# Minibinder variants against a carboxymuconolactone decarboxylase-like protein

The target was a carboxymuconolactone decarboxylase-like domain-containing protein from Actinomycetes.

Target sequence: MRSKHGPYIDKFYPEPYKQLVEVSKTLKKIYPEVDLPESLIELVSVRVSQINGCGTCLSIHVPAARRAGVPEKKLDALPAWRMVDEYTAEEKAALQLAESLTLLDRNEGHLAARTACSVFAEEQVAALEWSIIMINAFNRISIASGHPLL

Starting minibinder: RPYRRRPRSPRFRRLARELVRLAHERLDAIDASGKAGTSAAADEAVELDHMAHYYAWGDDEDEVEAAVRLLQ

This is the structural model for those sequences.
Amino acid sequence: MRSKHGPYIDKFYPEPYKQLVEVSKTLKKIYPEVDLPESLIELVSVRVSQINGCGTCLSIHVPAARRAGVPEKKLDALPAWRMVDEYTAEEKAALQLAESLTLLDRNEGHLAARTACSVFAEEQVAALEWSIIMINAFNRISIASGHPLL
Amino acid sequence: RPYRRRPRSPRFRRLARELVRLAHERLDAIDASGKAGTSAAADEAVELDHMAHYYAWGDDEDEVEAAVRLLQ
């Protein structure tokens, strides 16, 4: 029987994966220093994982978002975040940035960055963009590898 | 020694679920301790999250069993 997916790249080359974990440790120390709550970071991580279709990452980040205090209503409605009044201006700006950096639409990217800068300080935008880059990388590792639901 | 994917046994699956459960309990304990913002707690939280899931999505019973015992 043929595998539906390639090799587990994180198991084949564990050292690059470990380096990404070190980046995550650095970022987790930065978020509180720039007043980015864990609930916002996890909400963004869930949304990016939905866009990319990473079931493994959803198995991780939906429970993490609940632990960080994200209400069930925000998690349930998240795919429709543009169409409902459940999200704050900060949450909407972060979600717009997450979508633009995940889908890489050049026209939307400039608008999303300008909106984020109107709501967040530069340090916060930089940290948010790093968090979005990192979840996209972990999504791609799990998708390419075919990691199971957890 | 190069990684080769193996079928996941029922025993592996039970250990992997236990590992994820134990990791979540440790993460909840870190949150409840009031120490969640310290550098050491941040490192521990990331390590628990990534390491537990890293072993849970694998196929090595010995590795996941060792990780379970470490968290017990």
């Amino acid at each position: 029987m043929r595998s539906k997916h390639g090799p587990y790249i994180d198991k084949f080359y564990p050292e690059p994966y470990k380096q990404l974990v070190e980046v995550s440790k650095t970022l987790k120390k930065i978020y509180p220093e720039v007043d980015l709550p864990e609930s916002l970071i996890e909400l963004v991580s869930v949304r990016v994982s939905q866009i990319n279709g990473c079931g493994t990452c959803l198995s991780i980040h939906v429970p993490a978002a609940r632990r960080a205090g994200v209400p069930e209503k925000k998690l349930d409605a998240l795919p429709a975040w543009r169409m409902v009044d459940e999200y704050t201006a900060e949450e909407k700006a972060a979600l717009q940035l997450a979508e633009s950096l995940t889908l890489l639409d050049r026209n939307e990217g400039h608008l999303a960055a300008r909106t984020a800068c109107s709501v967040f300080a530069e340090e916060q935008v930089a940290a948010l963009e790093w968090s979005i880059i990192m979840i996209n990388a972990f999504n791609r590792i799990s998708i390419a590898s075919g990691h199971p639901l957890l | 020694r190069p990684y080769r994917r193996r079928p996941r046994s029922p025993r592996f699956r039970r250990l992997a679920r236990e590992l994820v459960r134990l990791a979540h309990e440790r993460l909840d304990a870190i949150d409840a301790s009031g120490k969640a913002g310290t550098s050491a707690a941040a490192d521990e939280a990331v390590e628990l999250d990534h390491m537990a899931h890293y072993y849970a999505w694998g196929d090595d019973e010995d590795e996941v069993e060792a990780a379970v015992r470490l968290l017990q």

All structures and binding outcomes here were predicted computationally, and none was measured in an experiment.

## 1. Y54E

Y54E, in the binder's second helix, made the modelled interaction far weaker than in the starting design. The tyrosine had rested against target D10, K11 and Y17, with backbone-mediated hydrogen bonds to D10 and K11. With glutamate, the binder could not be placed reliably. Losing the ring and bringing a negative charge near target D10 were both plausible causes.

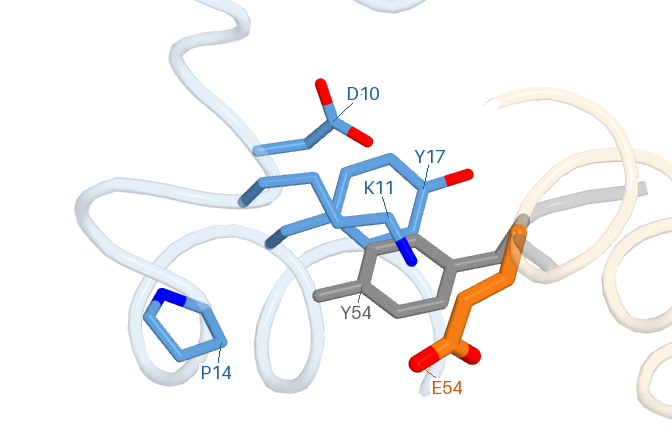
Binder Y54E beside target D10, K11, P14 and Y17, with the old side chain in gray, the new one in orange and target residues in blue. The close-ups each come from a single predicted structure, whose polar contacts are dashed; the text goes by what most predictions agree on, which may be fewer bonds.

## 2. H53M+W57A

Pairing H53M+W57A in the second helix strengthened the modelled interaction, and this variant became the current lead. Binder H53 had contacted target I60 and L150, whereas methionine lay against T56 and I60. Binder W57 had spanned a broad patch and hydrogen-bonded to target Y8, D10 and H147; alanine kept only a contact with H147.

Elsewhere, binder H24 reached target P63 and binder D49 reached target I60, although binder Y54 lost its hydrogen bond to the target D10 backbone. The helices may have settled differently with less bulk between the partners, but neither mutation could be credited alone.

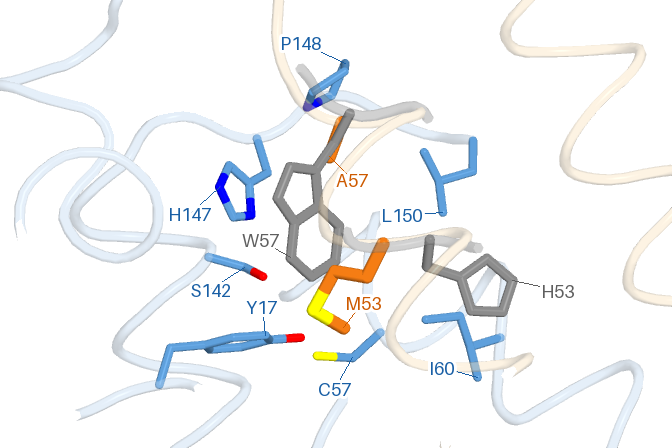
Binder H53M+W57A among target Y17, I60, S142, H147, P148 and L150.

## 3. R5H+Y54E

With R5H+Y54E, the modelled interaction was weaker than in the current lead. In the binder's N-terminal loop, histidine preserved the arginine's hydrogen bonds to target Y8 and the G6 and S145 backbones, but lost the one to S3. Binder E54 kept a backbone hydrogen bond to target K11 without the ring's packing against D10, K11 and Y17. The earlier Y54E result made glutamate the likelier cause, though histidine may have contributed.

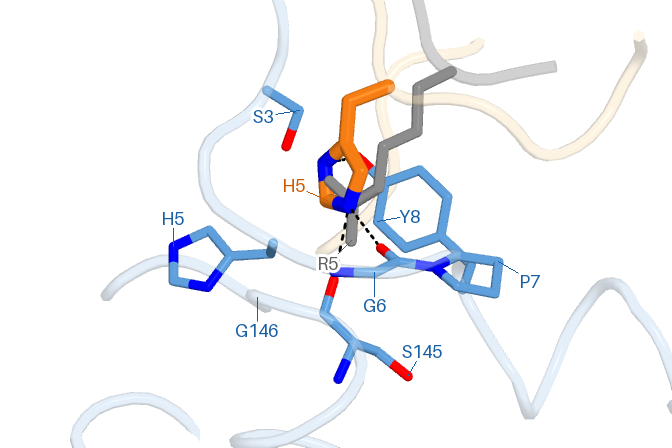
Binder R5H beside target S3, G6, Y8, S145 and G146.

## 4. D28Q+G58L

The modelled interaction weakened sharply with D28Q+G58L. Binder D28, in the first helix, had only grazed target R67, and binder G58, in the loop after the second helix, had skirted target Y8 and K11. The variant had no dependable placement, and such slight contacts hardly explained why. The loop may have needed glycine's small size or backbone freedom, but the mutations were not separated.

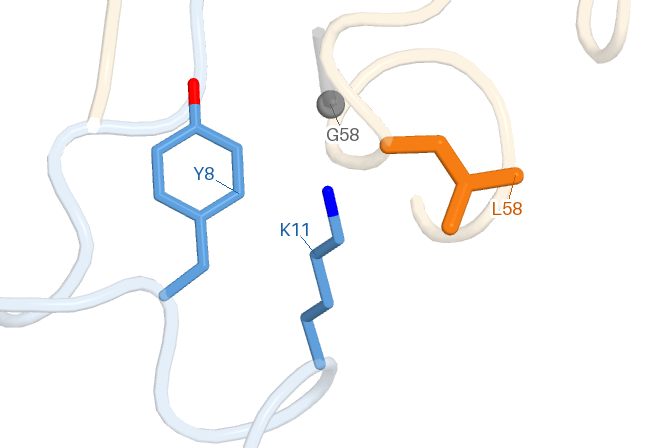
Binder G58L near target Y8 and K11.

## 5. V46S

V46S, in the second helix, left the modelled interaction much weaker. Valine had nestled against S24, K25 and K28 on a target helix, while serine scarcely reached the lysines. Binder A42 and D43 also lost their packing against those lysines, and binder H50 lost its hydrogen bond to target Y17. Lysine's long hydrocarbon stem suits a nonpolar neighbor, so valine probably helped seat this whole stretch.

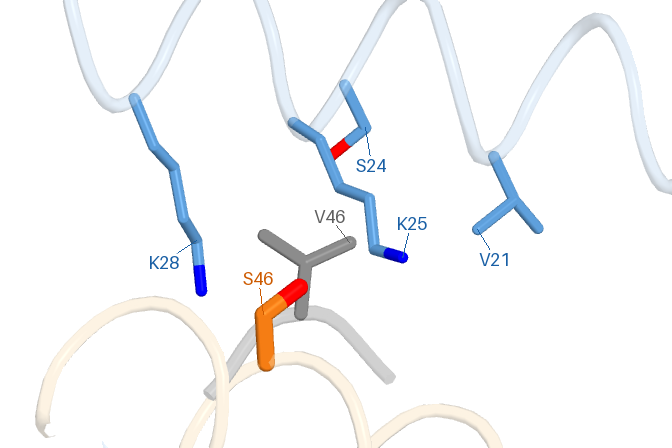
Binder V46S facing target V21, S24, K25 and K28.

## 6. E47Q

After E47Q, the modelled interaction was essentially unchanged. This second-helix glutamate had formed a salt bridge with target K25 while sitting near the like-charged target E22. Glutamine hydrogen-bonded to K25 instead, and binder H50 lost its packing against target Y17. Relief from repulsion may have offset the missing salt bridge. The current lead kept glutamate.

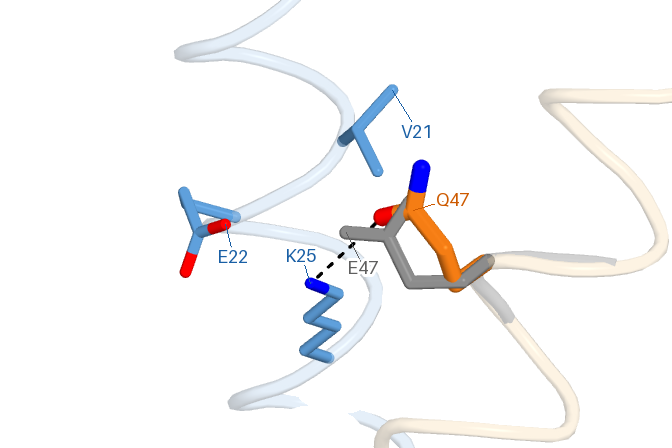
Binder E47Q next to target V21, E22 and K25.

## 7. A42S

A42S made no appreciable difference to the modelled interaction and was not retained. Alanine, early in the second helix, had leaned on target K28. Serine made only glancing contact with target K28 and K29, while binder M53 picked up target Y17. Close packing by the alanine therefore seemed dispensable.

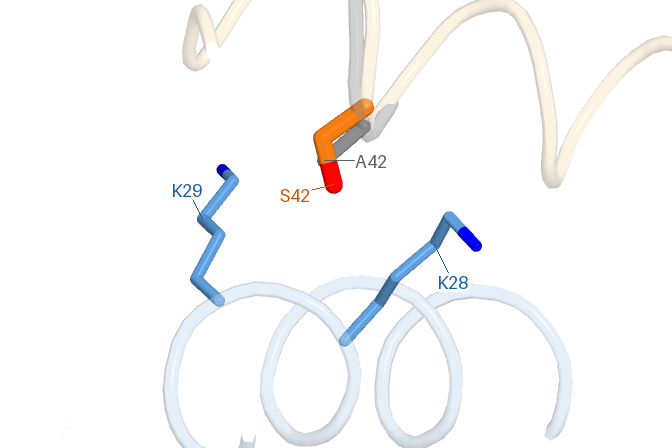
Binder A42S alongside target K28 and K29.

## 8. P2V+D43Y

Combining P2V+D43Y greatly weakened the modelled interaction. Near the binder's N-terminus, valine gave up proline's contact with target F12. In the second helix, tyrosine still lay against target K25 but could not reproduce aspartate's salt bridge with K29. Binder V46 also lost contact with target S24, and binder H50 its packing against target Y17. Replacing an acid with a bulky ring beside the lysines was a plausible cause, though this pair alone could not establish it.

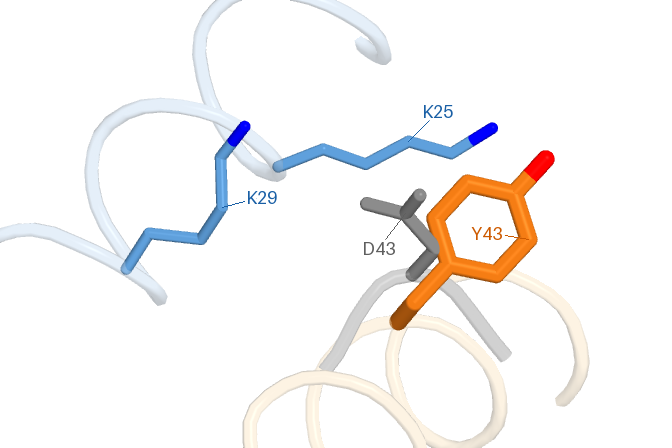
Binder D43Y beside target K25 and K29.

## 9. R8Y

The modelled interaction became weaker with R8Y in the binder's N-terminal loop. Arginine had lain against target P148, whereas tyrosine found no lasting partner. Binder R5 also lost its hydrogen bond to the target G6 backbone, suggesting that the long, flexible side chain at binder position 8 helped hold the loop in place.

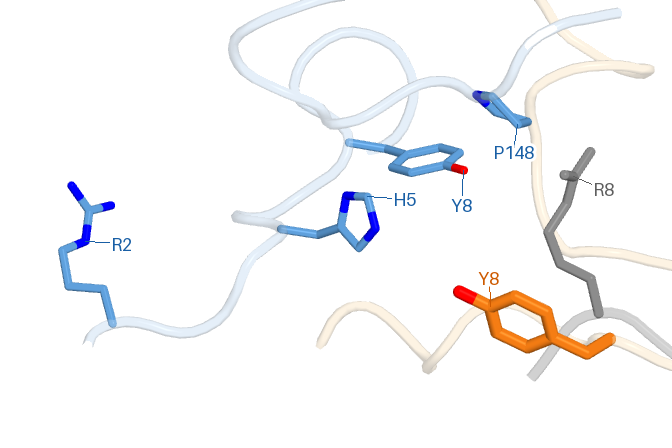
Binder R8Y with target R2, H5, Y8 and P148.

## 10. A42W

A42W produced a far weaker modelled interaction. Tryptophan retained alanine's contact with target K28 and extended to P32 and E38, while binder H50 lost its packing against target Y17. That loss had been tolerated with E47Q, so the contacts gave no full explanation. The large, rigid ring may have disturbed the seating of the second helix despite touching more of the target.

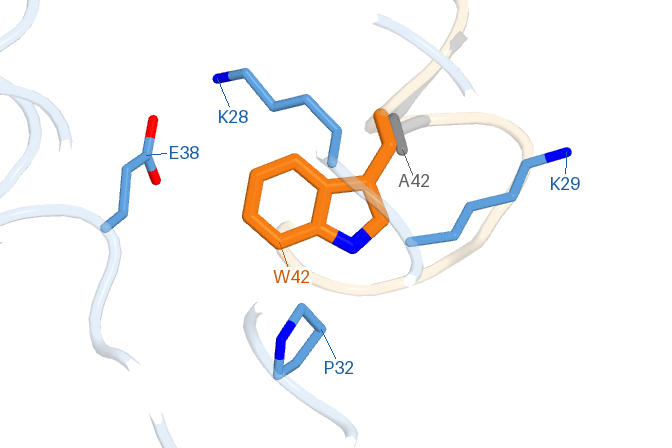
Binder A42W among target K28, K29, P32 and E38.

## 11. P2V

On its own, P2V left the modelled interaction about where it was, and the current lead kept proline. The contact with target F12 again disappeared, evidently at little cost. Since P2V+D43Y had been made on the same background, its large loss pointed to D43Y, either alone or in combination with the valine.

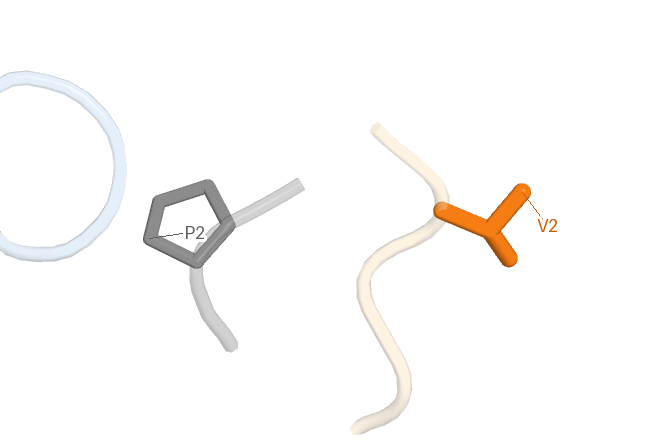
Binder P2V, with the old binder overlaid on the new pose and no target residue near enough to draw.

## 12. H50M

The modelled interaction held steady with H50M, in the middle of the second helix. Histidine had hydrogen-bonded to target Y17 and sat against Y17, V21 and F138. Methionine kept only V21 and F138, so a good nonpolar fit there seemed able to stand in for the Y17 contacts. The mutation was not carried forward.

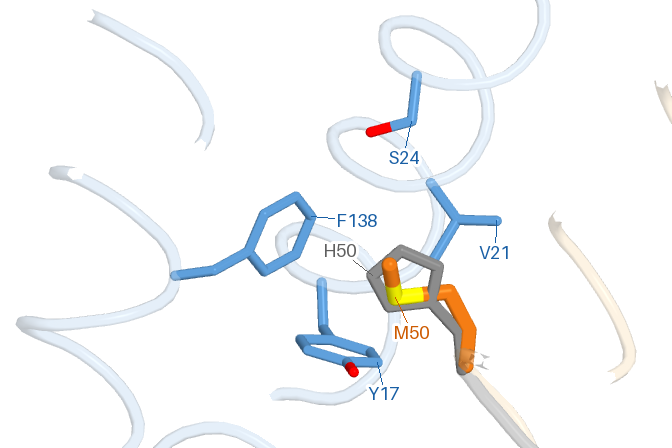
Binder H50M facing target Y17, V21, S24 and F138.

## 13. Y3R

Y3R, in the N-terminal loop, made the modelled interaction stronger and entered the current lead. Tyrosine had rested against target Y8, K11 and F12, yet arginine merely brushed K11 and F12. Binder D59 gained a hydrogen bond to target Y8, while packing was lost between binder H50 and target Y17 and between binder M53 and target I60. Removing the ring may have freed target Y8 for its new partner, but the contacts explained the gain only partly.

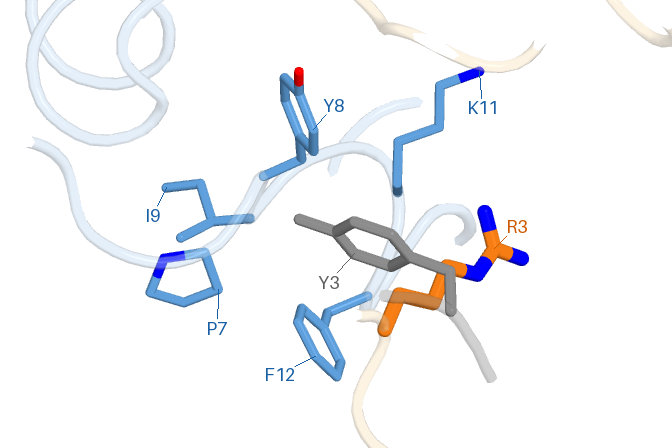
Binder Y3R near target P7, Y8, I9, K11 and F12.

## 14. A52M

With A52M, the modelled interaction grew stronger, and the variant became the current lead. This second-helix alanine had made no persistent target contact, and methionine only skimmed target I60 and L150. The clearer changes lay elsewhere: binder H24 hydrogen-bonded to target R67, binder D31 came against the same arginine, and binder A45 met target K28, while binder M53 left target T56. Methionine probably acted indirectly, adjusting how the first and second helices met the target.

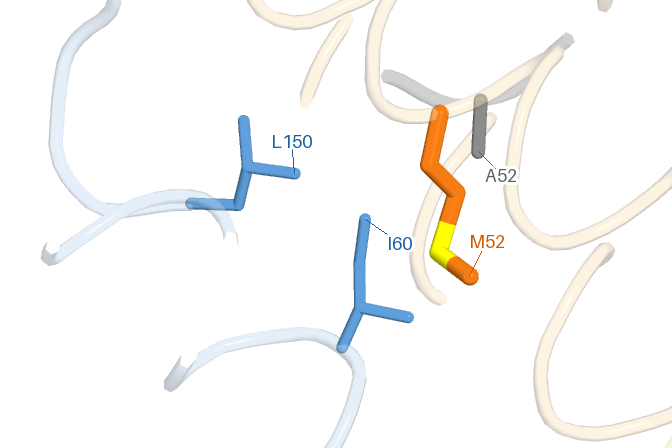
Binder A52M beside target I60 and L150.

## 15. A42I

A42I neither strengthened nor weakened the modelled interaction noticeably, so alanine stayed. Isoleucine contacted target K29 as well as K28. Binder S39 gained a hydrogen bond to target K29, while binder A45 lost its contact with target K28. Taken with serine and tryptophan, this suggested that binder position 42 accepted small or medium side chains but gained nothing from added bulk.

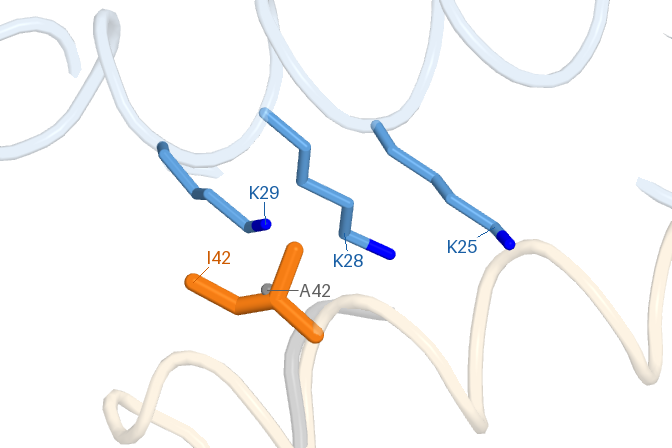
Binder A42I alongside target K25, K28 and K29.

## 16. A57S

The modelled interaction was much the same with A57S, which was not kept. At the end of the second helix, serine preserved alanine's contact with target H147 and added a hydrogen bond to it. Meanwhile, binder R5 lost its hydrogen bond to target Y8, and binder M53 lost contact with target S142. The gain and losses may simply have cancelled.

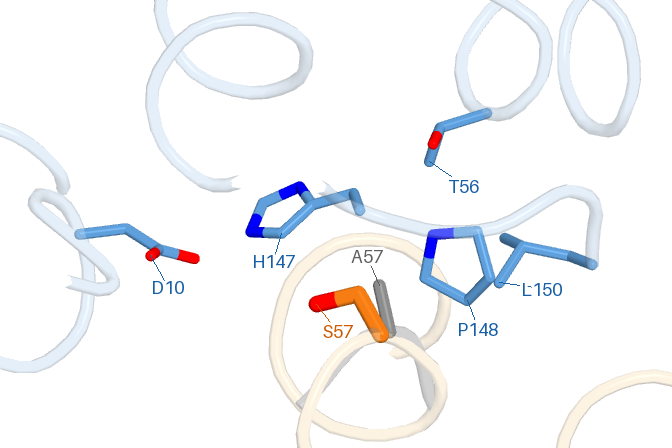
Binder A57S among target D10, T56, H147, P148 and L150.

## 17. R5M

R5M weakened the modelled interaction. From the N-terminal loop, arginine had hydrogen-bonded to target S3, Y8 and the G6 and S145 backbones, while also lying against Y8. Methionine held no consistent contact. Its side chain is long but cannot donate hydrogen bonds, which probably made it a poor match for these target loops.

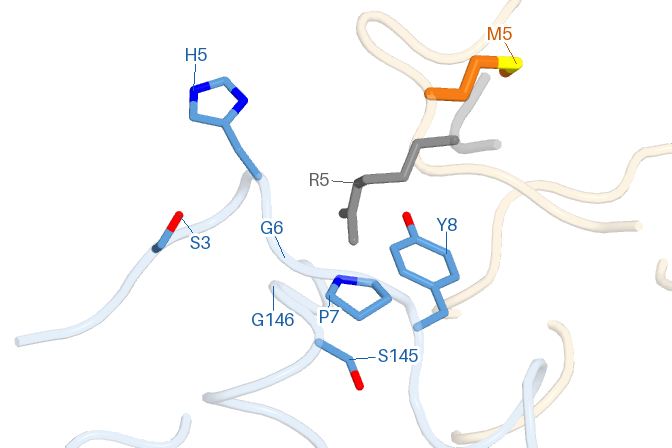
Binder R5M beside target S3, G6, Y8, S145 and G146.

## 18. L70A

L70A, in the third helix, had no evident effect on the modelled interaction and was not adopted. Neither leucine nor alanine engaged the target in any sustained way, consistent with a position outside the interface.

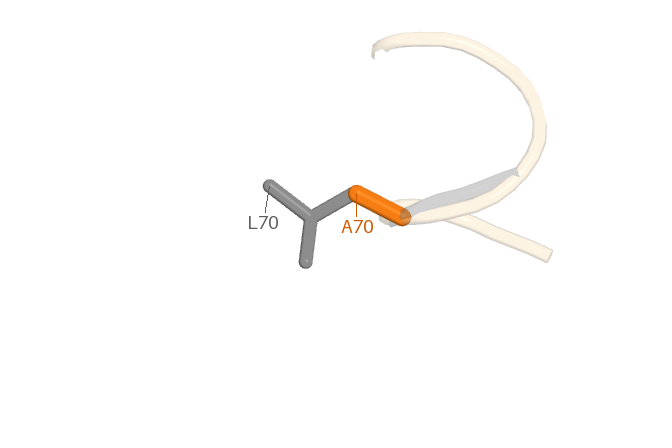
Binder L70A, with no target residue close enough to show.

## The best design and what the predictions favor

The best design carried Y3R+A52M+H53M+W57A. Its modelled interaction was far stronger than the starting design's, and its interface was predicted with confidence.

Final sequence: RPRRRRPRSPRFRRLARELVRLAHERLDAIDASGKAGTSAAADEAVELDHMMMYYAAGDDEDEVEAAVRLLQ

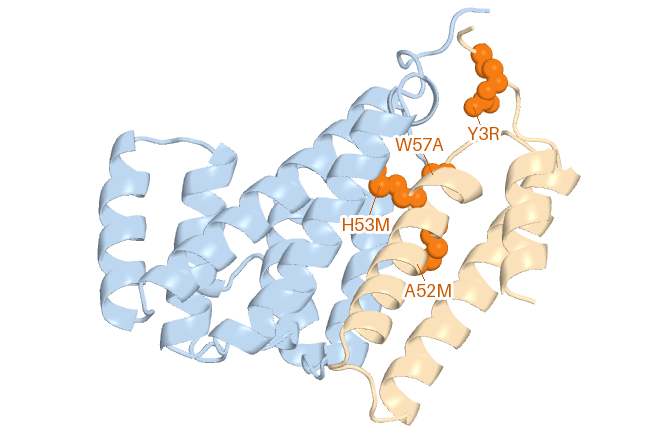
The whole final complex, with the target in pale blue, the binder in pale orange and side chains that differ from the start as orange spheres.

The predictions favored an interface carried by the binder's second helix. It appeared to need a compact nonpolar residue at position 46 against target S24, K25 and K28, an aromatic ring at 54 against target D10, K11 and Y17, and probably an acid at 43 for target K29. Methionine at binder position 53, finally lying among target Y17, F138, I141, S142 and H147, was favored together with a small residue at 57. Methionine was also preferred at 52, where it accompanied closer contact between the first helix and target R67. Binder position 47 accepted glutamate or glutamine, and 50 histidine or methionine.

In the binder's N-terminal loop, the predictions favored arginine at 5 for hydrogen bonding to the target's loops, at 8 against target P148, and at 3 for less obvious reasons. They argued against tryptophan at binder position 42, serine at 46, glutamate at 54, methionine at 5, tyrosine at 8 and probably at 43, and the combination D28Q+G58L.